# Antibody Fv variants against Fold protein

The target is Fold protein, or possibly one domain of it. The binding site is a patch of strands and adjoining loops, with several acidic side chains, an arginine and a tyrosine. Every structure and binding outcome here is predicted, not measured.

Target sequence: MLTEYACTRRELSCIIGNLFTEIEPPCERCGAADVLTISGTTYTGARAVLTVTEHGFTFDGDPAEVARIRERRCLK

Starting Fv: VH: QITLKESGPTLVKPTQTLTLTCTVSGFSVSKNLIHWIRQPPGKALEWLGVIYPKGDAYYNAAFMSRLTITKDNSKNQVVLTMNNMDPVDTATYYCARFKYLKGKKDYWGQGTLVTVSS VL: DIQMTQSPSSLSASVGDRVTITCKASQDINKFVAWYQQKPGKAPKLLIYDASKRQTGVPDRFSGSGYGTDFTFTISSLQPEDIATYFCQQTFSLPLTFGQGTKLEIK

Modelled complex:
């Protein structure tokens, strides 16, 4: 986990909803940590993984994609 | 059955505008990303751009001054327009859909060779 | 733009050999690499995504690994039908860039 972003649950829901166009289904045979992890394709066709944390999320992907969504869709 | 098919001119003169149409069957362009990729003869693939289900397009900056990707959801088509063609733009042009899900795979059109010459 | 430097540019191997191809990214791209197979006159076919995940229908002999800048694609036991050109692609950020390819031949 490289960078943790702090946000509310409402902001998190907005970010996930606008960032990903396609999400892999949760792994049924994996532990609880995988139900907190979203792997998928973003709105630009890039790949990324988002992991929900206690106070926000971490993001394995291009930070510019998160920044763009937060600025344009989720922090008005 | 999922298919993508590129159509348009196969010969273009320098400075002319290329227009290629990707006709999609078996899934909706209104719900899927569609990519455009080209391959010059004997060379690496070059990603040109992508169109998002909601209609926004994102481009390779090397081409964005002369490249436009649009779509028509009612015809299930995606259109590539590239202005000011040059002989170095000679390539096979593909449209493609990528999926990273269980039971899904990538689909590519057959490609269409576009030759740019006098 | 992120450059993907692929090596070797060509490779000759015998049926049954273990084949290894590498890609180096010009910056850290996490695990976000895909590997493609392309046969002459055909569109590419996706084999591996996110460095190590096999796409549906891809045989077990194809595998991938790596993180950061150094990525490896392996065919554990080369088959005659594996003659092709293989490409890596970074899927981290735009533009989505490809390696220049490795042409694989049977000797």
């Amino acid at each position: 986990m490289l960078t943790e972003y702090a946000c509310t649950r409402r902001e998190l829901s907005c970010i996930i909803g606008n960032l990903f166009t396609e999400i892999e289904p949760p792994c049924e045979r994996c532990g609880a940590a995988d139900v907190l992890t979203i792997s998928g394709t973003t709105y630009t066709g890039a790949r990324a993984v988002l992991t929900v944390t206690e106070h926000g999320f971490t993001f394995d992907g291009d930070p510019a994609e998160v920044a763009r969504i937060r600025e344009r869709r989720c922090l008005k | 059955q999922i298919t993508l098919k590129e159509s348009g001119p196969t010969l273009v003169k320098p400075t002319q505008t290329l227009t290629l149409t990707c006709t999609v069957s078996g899934f909706s362009v209104s719900k899927n990303l569609i990519h455009w990729i080209r391959q010059p003869p004997g060379k690496a693939l070059e990603w040109l751009g992508v169109i998002y289900p909601k209609g926004d397009a994102y481009y390779n900056a090397a081409f964005m001054s002369r490249l436009t990707i649009t779509k028509d959801n009612s015809k299930n088509q995606v259109v590539l327009t590239m202005n000011n063609m040059d002989p170095v733009d000679t390539a096979t042009y593909y449209c493609a859909r990528f999926k990273y899900l269980k039971g899904k795979k990538d689909y590519w059109g057959q490609g269409t060779l576009v030759t740019v010459s006098s | 733009d992120i450059q993907m430097t692929q090596s070797p540019s060509s490779l000759s191997a015998s049926v049954g050999d273990r084949v290894t191809i590498t890609c180096k990214a010009s910056q850290d791209i996490n695990k976000f690499v895909a590997w493609y197979q392309q046969k002459p006159g055909k569109a590419p076919k996706l084999l591996i995504y996110d460095a190590s995940k096999r796409q549906t229908g891809v045989p077990d002999r194809f595998s991938g690994s790596g993180y950061g800048t150094d990525f490896t694609f392996t065919i554990s036991s080369l088959q005659p039908e594996d003659i092709a050109t293989y490409f890596c692609q970074q899927t981290f950020s735009l533009p989505l860039t490809f390696g220049q390819g490795t042409k694989l031949e049977i000797k």

Residues are numbered sequentially along each chain, not by an antibody scheme. Each candidate is compared with the baseline, the best design up to that point.

## 1. Heavy-chain Y58S

The binder bearing heavy-chain Y58S is predicted to hold the target far less well than the baseline, and the change is dropped. In CDR-H2, Y58 rests against target Y43 and T44. The serine variant yields no reliable model of the complex. Serine is probably too small to replace the surface that the aromatic ring offers this target loop.

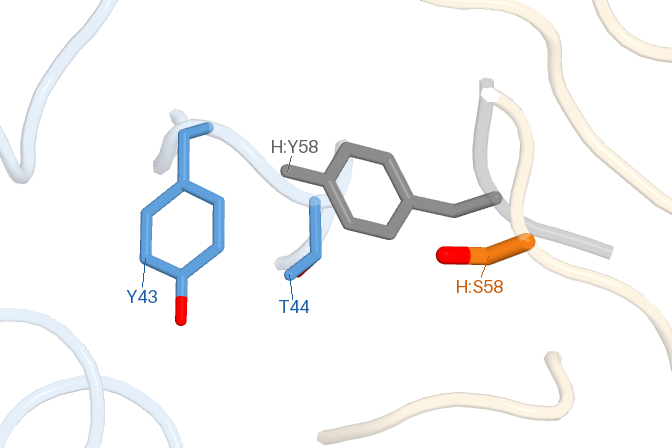
Heavy-chain Y58S beside target Y43 and T44, with the old side chain in gray, the new one in orange and target residues in blue. Throughout, dashed lines are the polar contacts of just the one model drawn; the text counts only contacts that most of the models share.

## 2. Light-chain Y49N

The light-chain Y49N variant is expected to associate far less readily than the baseline, which stands. Y49 is a framework residue that only grazes target E24 and R47, yet with asparagine the Fv cannot be placed with confidence. Such marginal contacts do not explain so large a loss. The ring may support neighbouring binder residues.

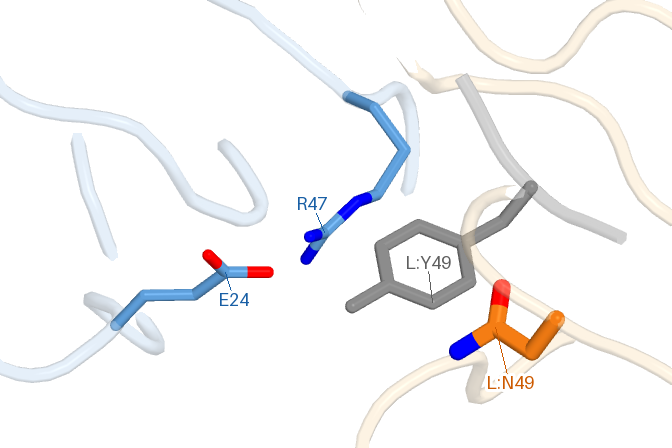
Light-chain Y49N with target E24 and R47.

## 3. Light-chain D50E

By prediction, the light-chain D50E variant binds worse than the baseline, so aspartate stays. D50, in CDR-L2, forms a salt bridge with target R47, while the variant's binding geometry is uncertain. Glutamate keeps the charge and adds a methylene group, which suggests that the placement of the carboxylate matters here.

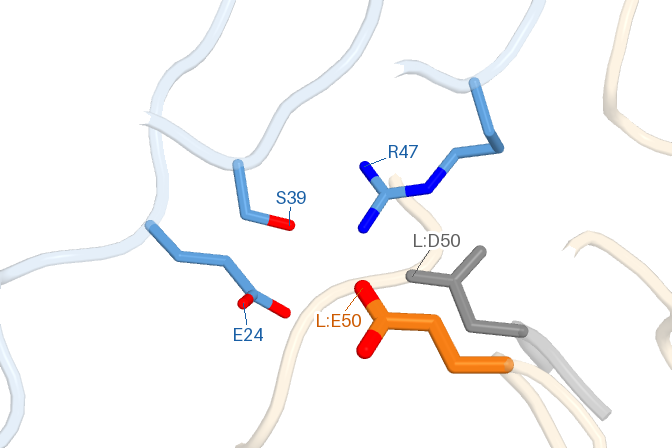
Light-chain D50E laid onto the baseline pose, with target E24, S39 and R47.

## 4. Light-chain K31F

Light-chain K31F counts as a large loss in predicted binding and is not kept. K31, in CDR-L1, makes only glancing contact with target V49, and no dependable pose emerges for the variant. The contacts leave this result unexplained. One possibility is that a rigid, nonpolar ring is poorly suited to an edge position where lysine can remain solvated.

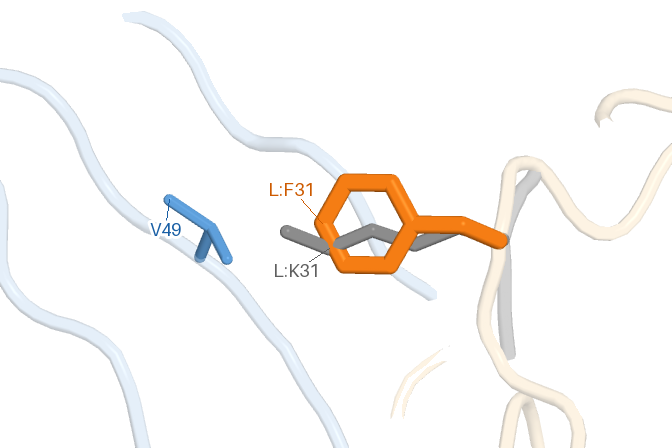
Light-chain K31F superimposed on the baseline pose, near target V49.

## 5. Light-chain F32N

The computed ranking places light-chain F32N far below the baseline, and it is rejected. F32, in CDR-L1, lies against target R47, A48 and D60. With asparagine, the complex has no well-defined predicted arrangement. A flat ring can cover several strand residues at once, and a small polar amide probably cannot.

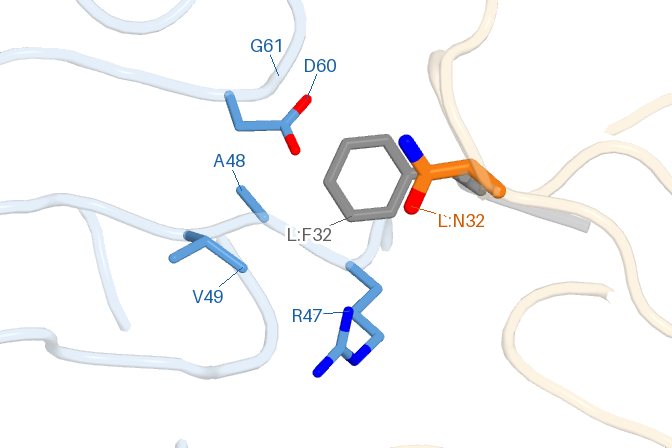
Light-chain F32N with target R47, A48, V49, D60 and G61.

## 6. Light-chain K53S

With light-chain K53S, the binder is modelled as adhering far more weakly than the baseline, so lysine is retained. K53, in CDR-L2, pairs with target E24 in a salt bridge. The variant has no trustworthy pose to inspect, but serine lacks both the charge and the reach for that pairing, a likely cause of the loss.

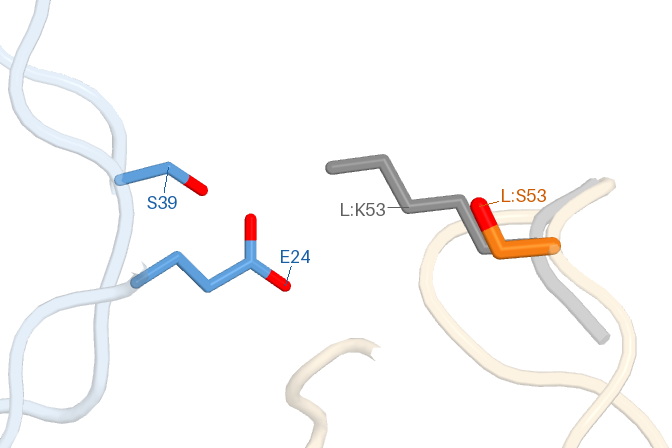
Light-chain K53S placed on the baseline pose, with target E24 and S39.

## 7. Light-chain T91E

Predicted association is far poorer for light-chain T91E than for the baseline, which is still the starting Fv. T91, in CDR-L3, sits against target R47, and their backbones share a hydrogen bond. The variant's position on the target is unresolved. Glutamate could in principle make the same backbone bond, so the difficulty probably lies in fitting a longer, charged side chain where the chains approach closely. A nearby arginine does not guarantee that an acid will help.

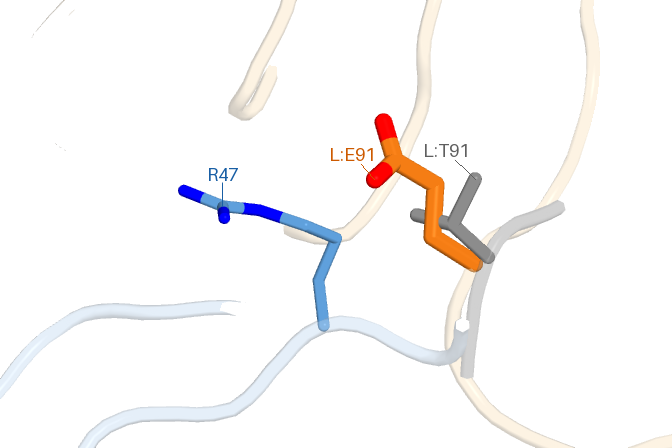
Light-chain T91E overlaid on the baseline pose, next to target R47.

## 8. Heavy-chain L101W

The heavy-chain L101W variant is predicted to bind far better and becomes the baseline. L101, in CDR-H3, contacts target E22 and E24. Tryptophan keeps both contacts, extends to target P25 and forms a hydrogen bond with E22. The indole offers a broad surface together with an NH donor, a combination that plausibly suits this acidic stretch better than a purely aliphatic side chain.

Elsewhere, heavy-chain L33 now meets target T21, and light-chain L96 meets target A46. Part of the gain may therefore come from a shift in how the Fv is seated.

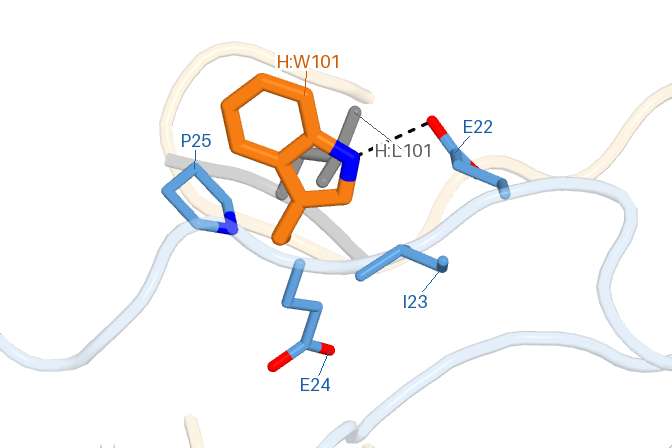
Heavy-chain L101W with target E22, I23, E24 and P25.

## 9. Heavy-chain Y52N

Heavy-chain Y52N rates as a gain in predicted binding and joins L101W in the baseline. Y52, in CDR-H2, leans on target T21 and Y43. Asparagine exchanges that packing for a hydrogen bond to the Y43 backbone. Contacts from heavy-chain V50 to target T44 and from light-chain L96 to target A46 also disappear. Since the candidate improves despite losing packing, a short amide that can reach the main chain appears to fit this spot better than a bulky ring.

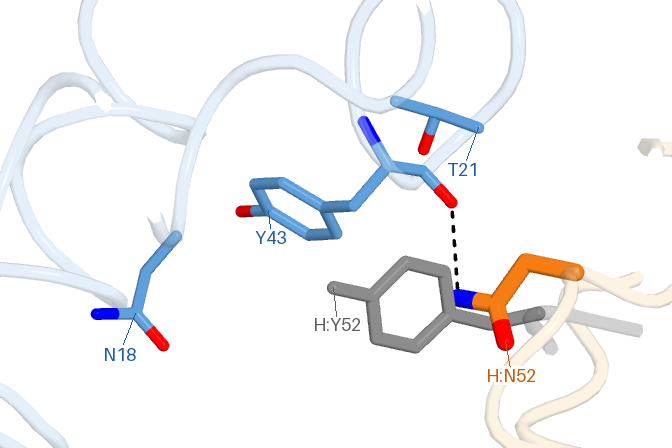
Heavy-chain Y52N with target N18, T21 and Y43.

## 10. Light-chain Y49R

The calculation puts light-chain Y49R about level with the baseline, and it is not carried forward. In the current baseline, framework Y49 forms a hydrogen bond with target E24. Arginine makes a salt bridge there instead, but also brings its positive charge close to target R47, and the two effects may cancel. Both tyrosine and arginine are long enough to reach E24, which may be what sets them apart from asparagine.

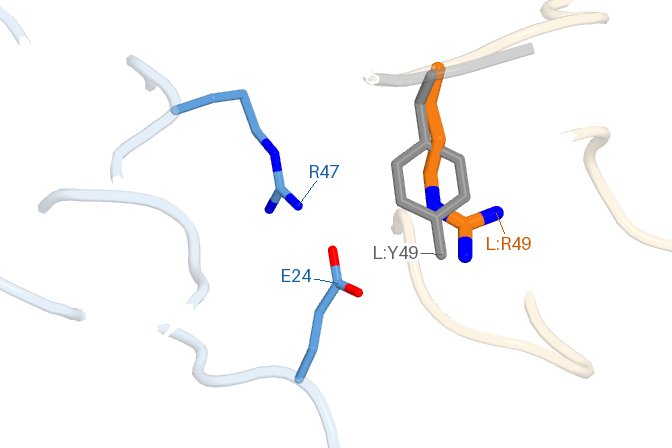
Light-chain Y49R with target E24 and R47.

## 11. Light-chain S93D

The binder carrying light-chain S93D is expected to hold the target far less well than the baseline, and the change is discarded. S93, in CDR-L3, touches target D62 and forms a hydrogen bond with it. Aspartate remains in contact but replaces that bond with two adjacent negative charges. Light-chain F32 also loses its contact with target D60, as does light-chain F92 with D62. Repulsion thus seems to disturb the neighbouring aromatic packing too.

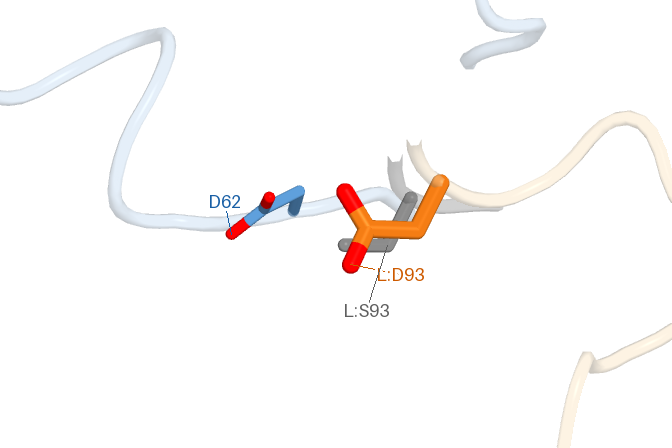
Light-chain S93D beside target D62.

## 12. Light-chain F92Y

The light-chain F92Y variant is modelled as associating about as readily as the baseline, so phenylalanine stays. F92, in CDR-L3, covers target G61 and D62. Tyrosine preserves this packing and adds a hydrogen bond to the G61 backbone, while heavy-chain Y58 picks up a contact with target R68. The shared ring probably does most of the work, as a new hydrogen bond may do little more than replace one made with water.

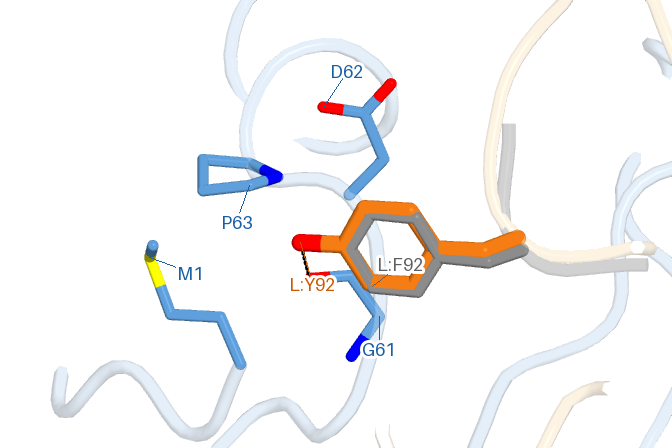
Light-chain F92Y with target M1, G61, D62 and P63.

## 13. Light-chain F32W

The light-chain F32W variant binds better in the prediction and is adopted as the baseline. Before the change, F32 lies across target R47, A48, V49 and D60. Tryptophan retains these contacts and adds a hydrogen bond to D60. Nearby, light-chain N30 gains a contact with target M1 and a hydrogen bond to its backbone. The likely advantage is that the indole preserves aromatic coverage while supplying a donor to an acidic residue, though the N30 contacts may contribute.

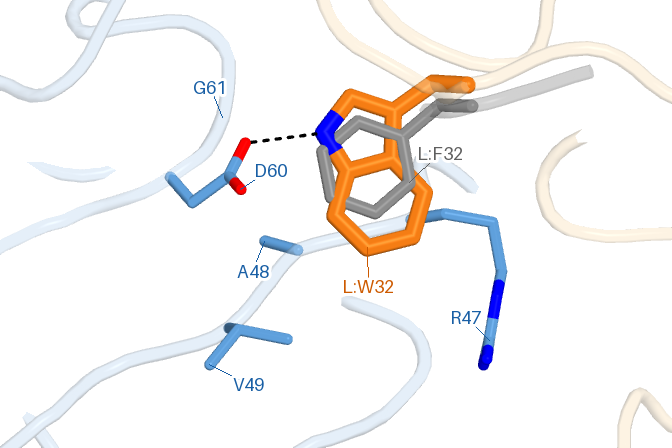
Light-chain F32W with target R47, A48, V49, D60 and G61.

## 14. Light-chain W32D

Light-chain W32D amounts to a large setback in computed binding, and tryptophan is kept. W32 spans target R47, A48, V49 and D60 and is hydrogen-bonded to D60, whereas the aspartate variant gives no convincing bound structure. The change removes the ring and would probably put a negative charge near D60. Together with F32N, it suggests that this position needs a large aromatic surface.

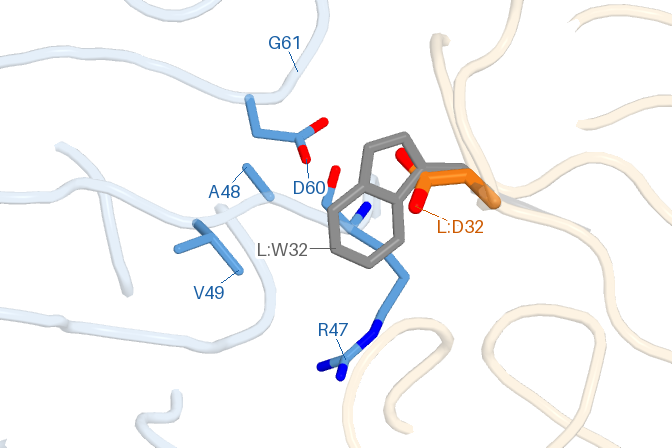
Light-chain W32D laid onto the baseline pose, with target R47, A48, V49, D60 and G61.

## 15. Light-chain D50E

Applied to the current baseline, light-chain D50E ranks below it in predicted binding and is not retained. Both aspartate and glutamate form a salt bridge with target R47 and lie near the like charge of target E24. Heavy-chain W101 even gains contacts with target I23 and G40, so the contacts do not account for the decline. As the change is unfavorable in both backgrounds, the shorter acid may simply fit beside R47 and E24 with less strain.

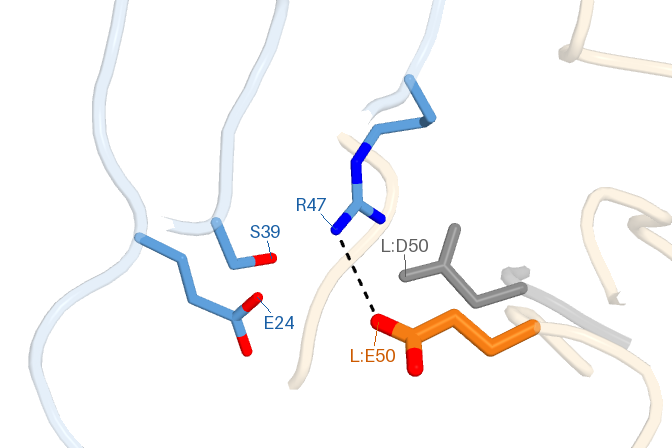
Light-chain D50E with target E24, S39 and R47.

## The best design and what the target favors

The best design combines heavy-chain L101W/Y52N with light-chain F32W. Its predicted binding is far better than that of the starting Fv, and its interface is modelled with confidence.

Final Fv: VH: QITLKESGPTLVKPTQTLTLTCTVSGFSVSKNLIHWIRQPPGKALEWLGVINPKGDAYYNAAFMSRLTITKDNSKNQVVLTMNNMDPVDTATYYCARFKYWKGKKDYWGQGTLVTVSS VL: DIQMTQSPSSLSASVGDRVTITCKASQDINKWVAWYQQKPGKAPKLLIYDASKRQTGVPDRFSGSGYGTDFTFTISSLQPEDIATYFCQQTFSLPLTFGQGTKLEIK

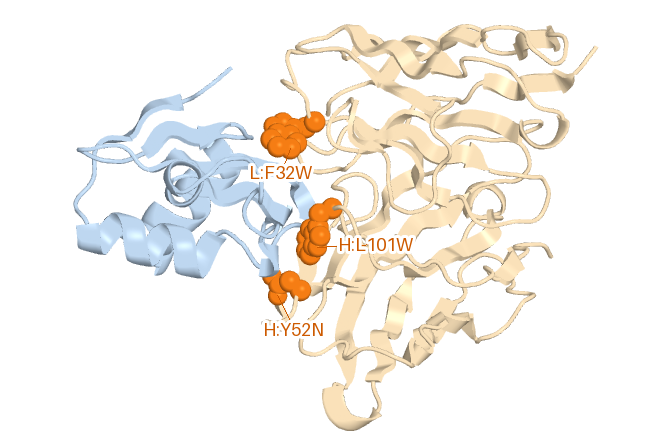
The whole final complex, with the target in pale blue, the binder in pale orange and the side chains that differ from the start as orange spheres.

The predictions favor large aromatic side chains at heavy-chain 101, against target E22, E24 and P25, and at light-chain 32, against target R47 to V49 and D60. Tryptophan is the best residue tried at both. They also favor tyrosine at heavy-chain 58, on target T44, and accept either phenylalanine or tyrosine at light-chain 92. At heavy-chain 52, the preference is instead for a small amide that bonds to the backbone of target Y43.

Among the polar light-chain positions, the favored pairings are D50 and T91 with target R47, K53 with target E24, and S93 with target D62. Light-chain 49 appears to need a long side chain, and light-chain 31 does better with lysine than with phenylalanine. The predictions argue against small polar replacements at heavy-chain 58 or light-chain 32, 49 and 53, against lengthening the acid at light-chain 50, and against introducing acids at light-chain 32, 91 or 93.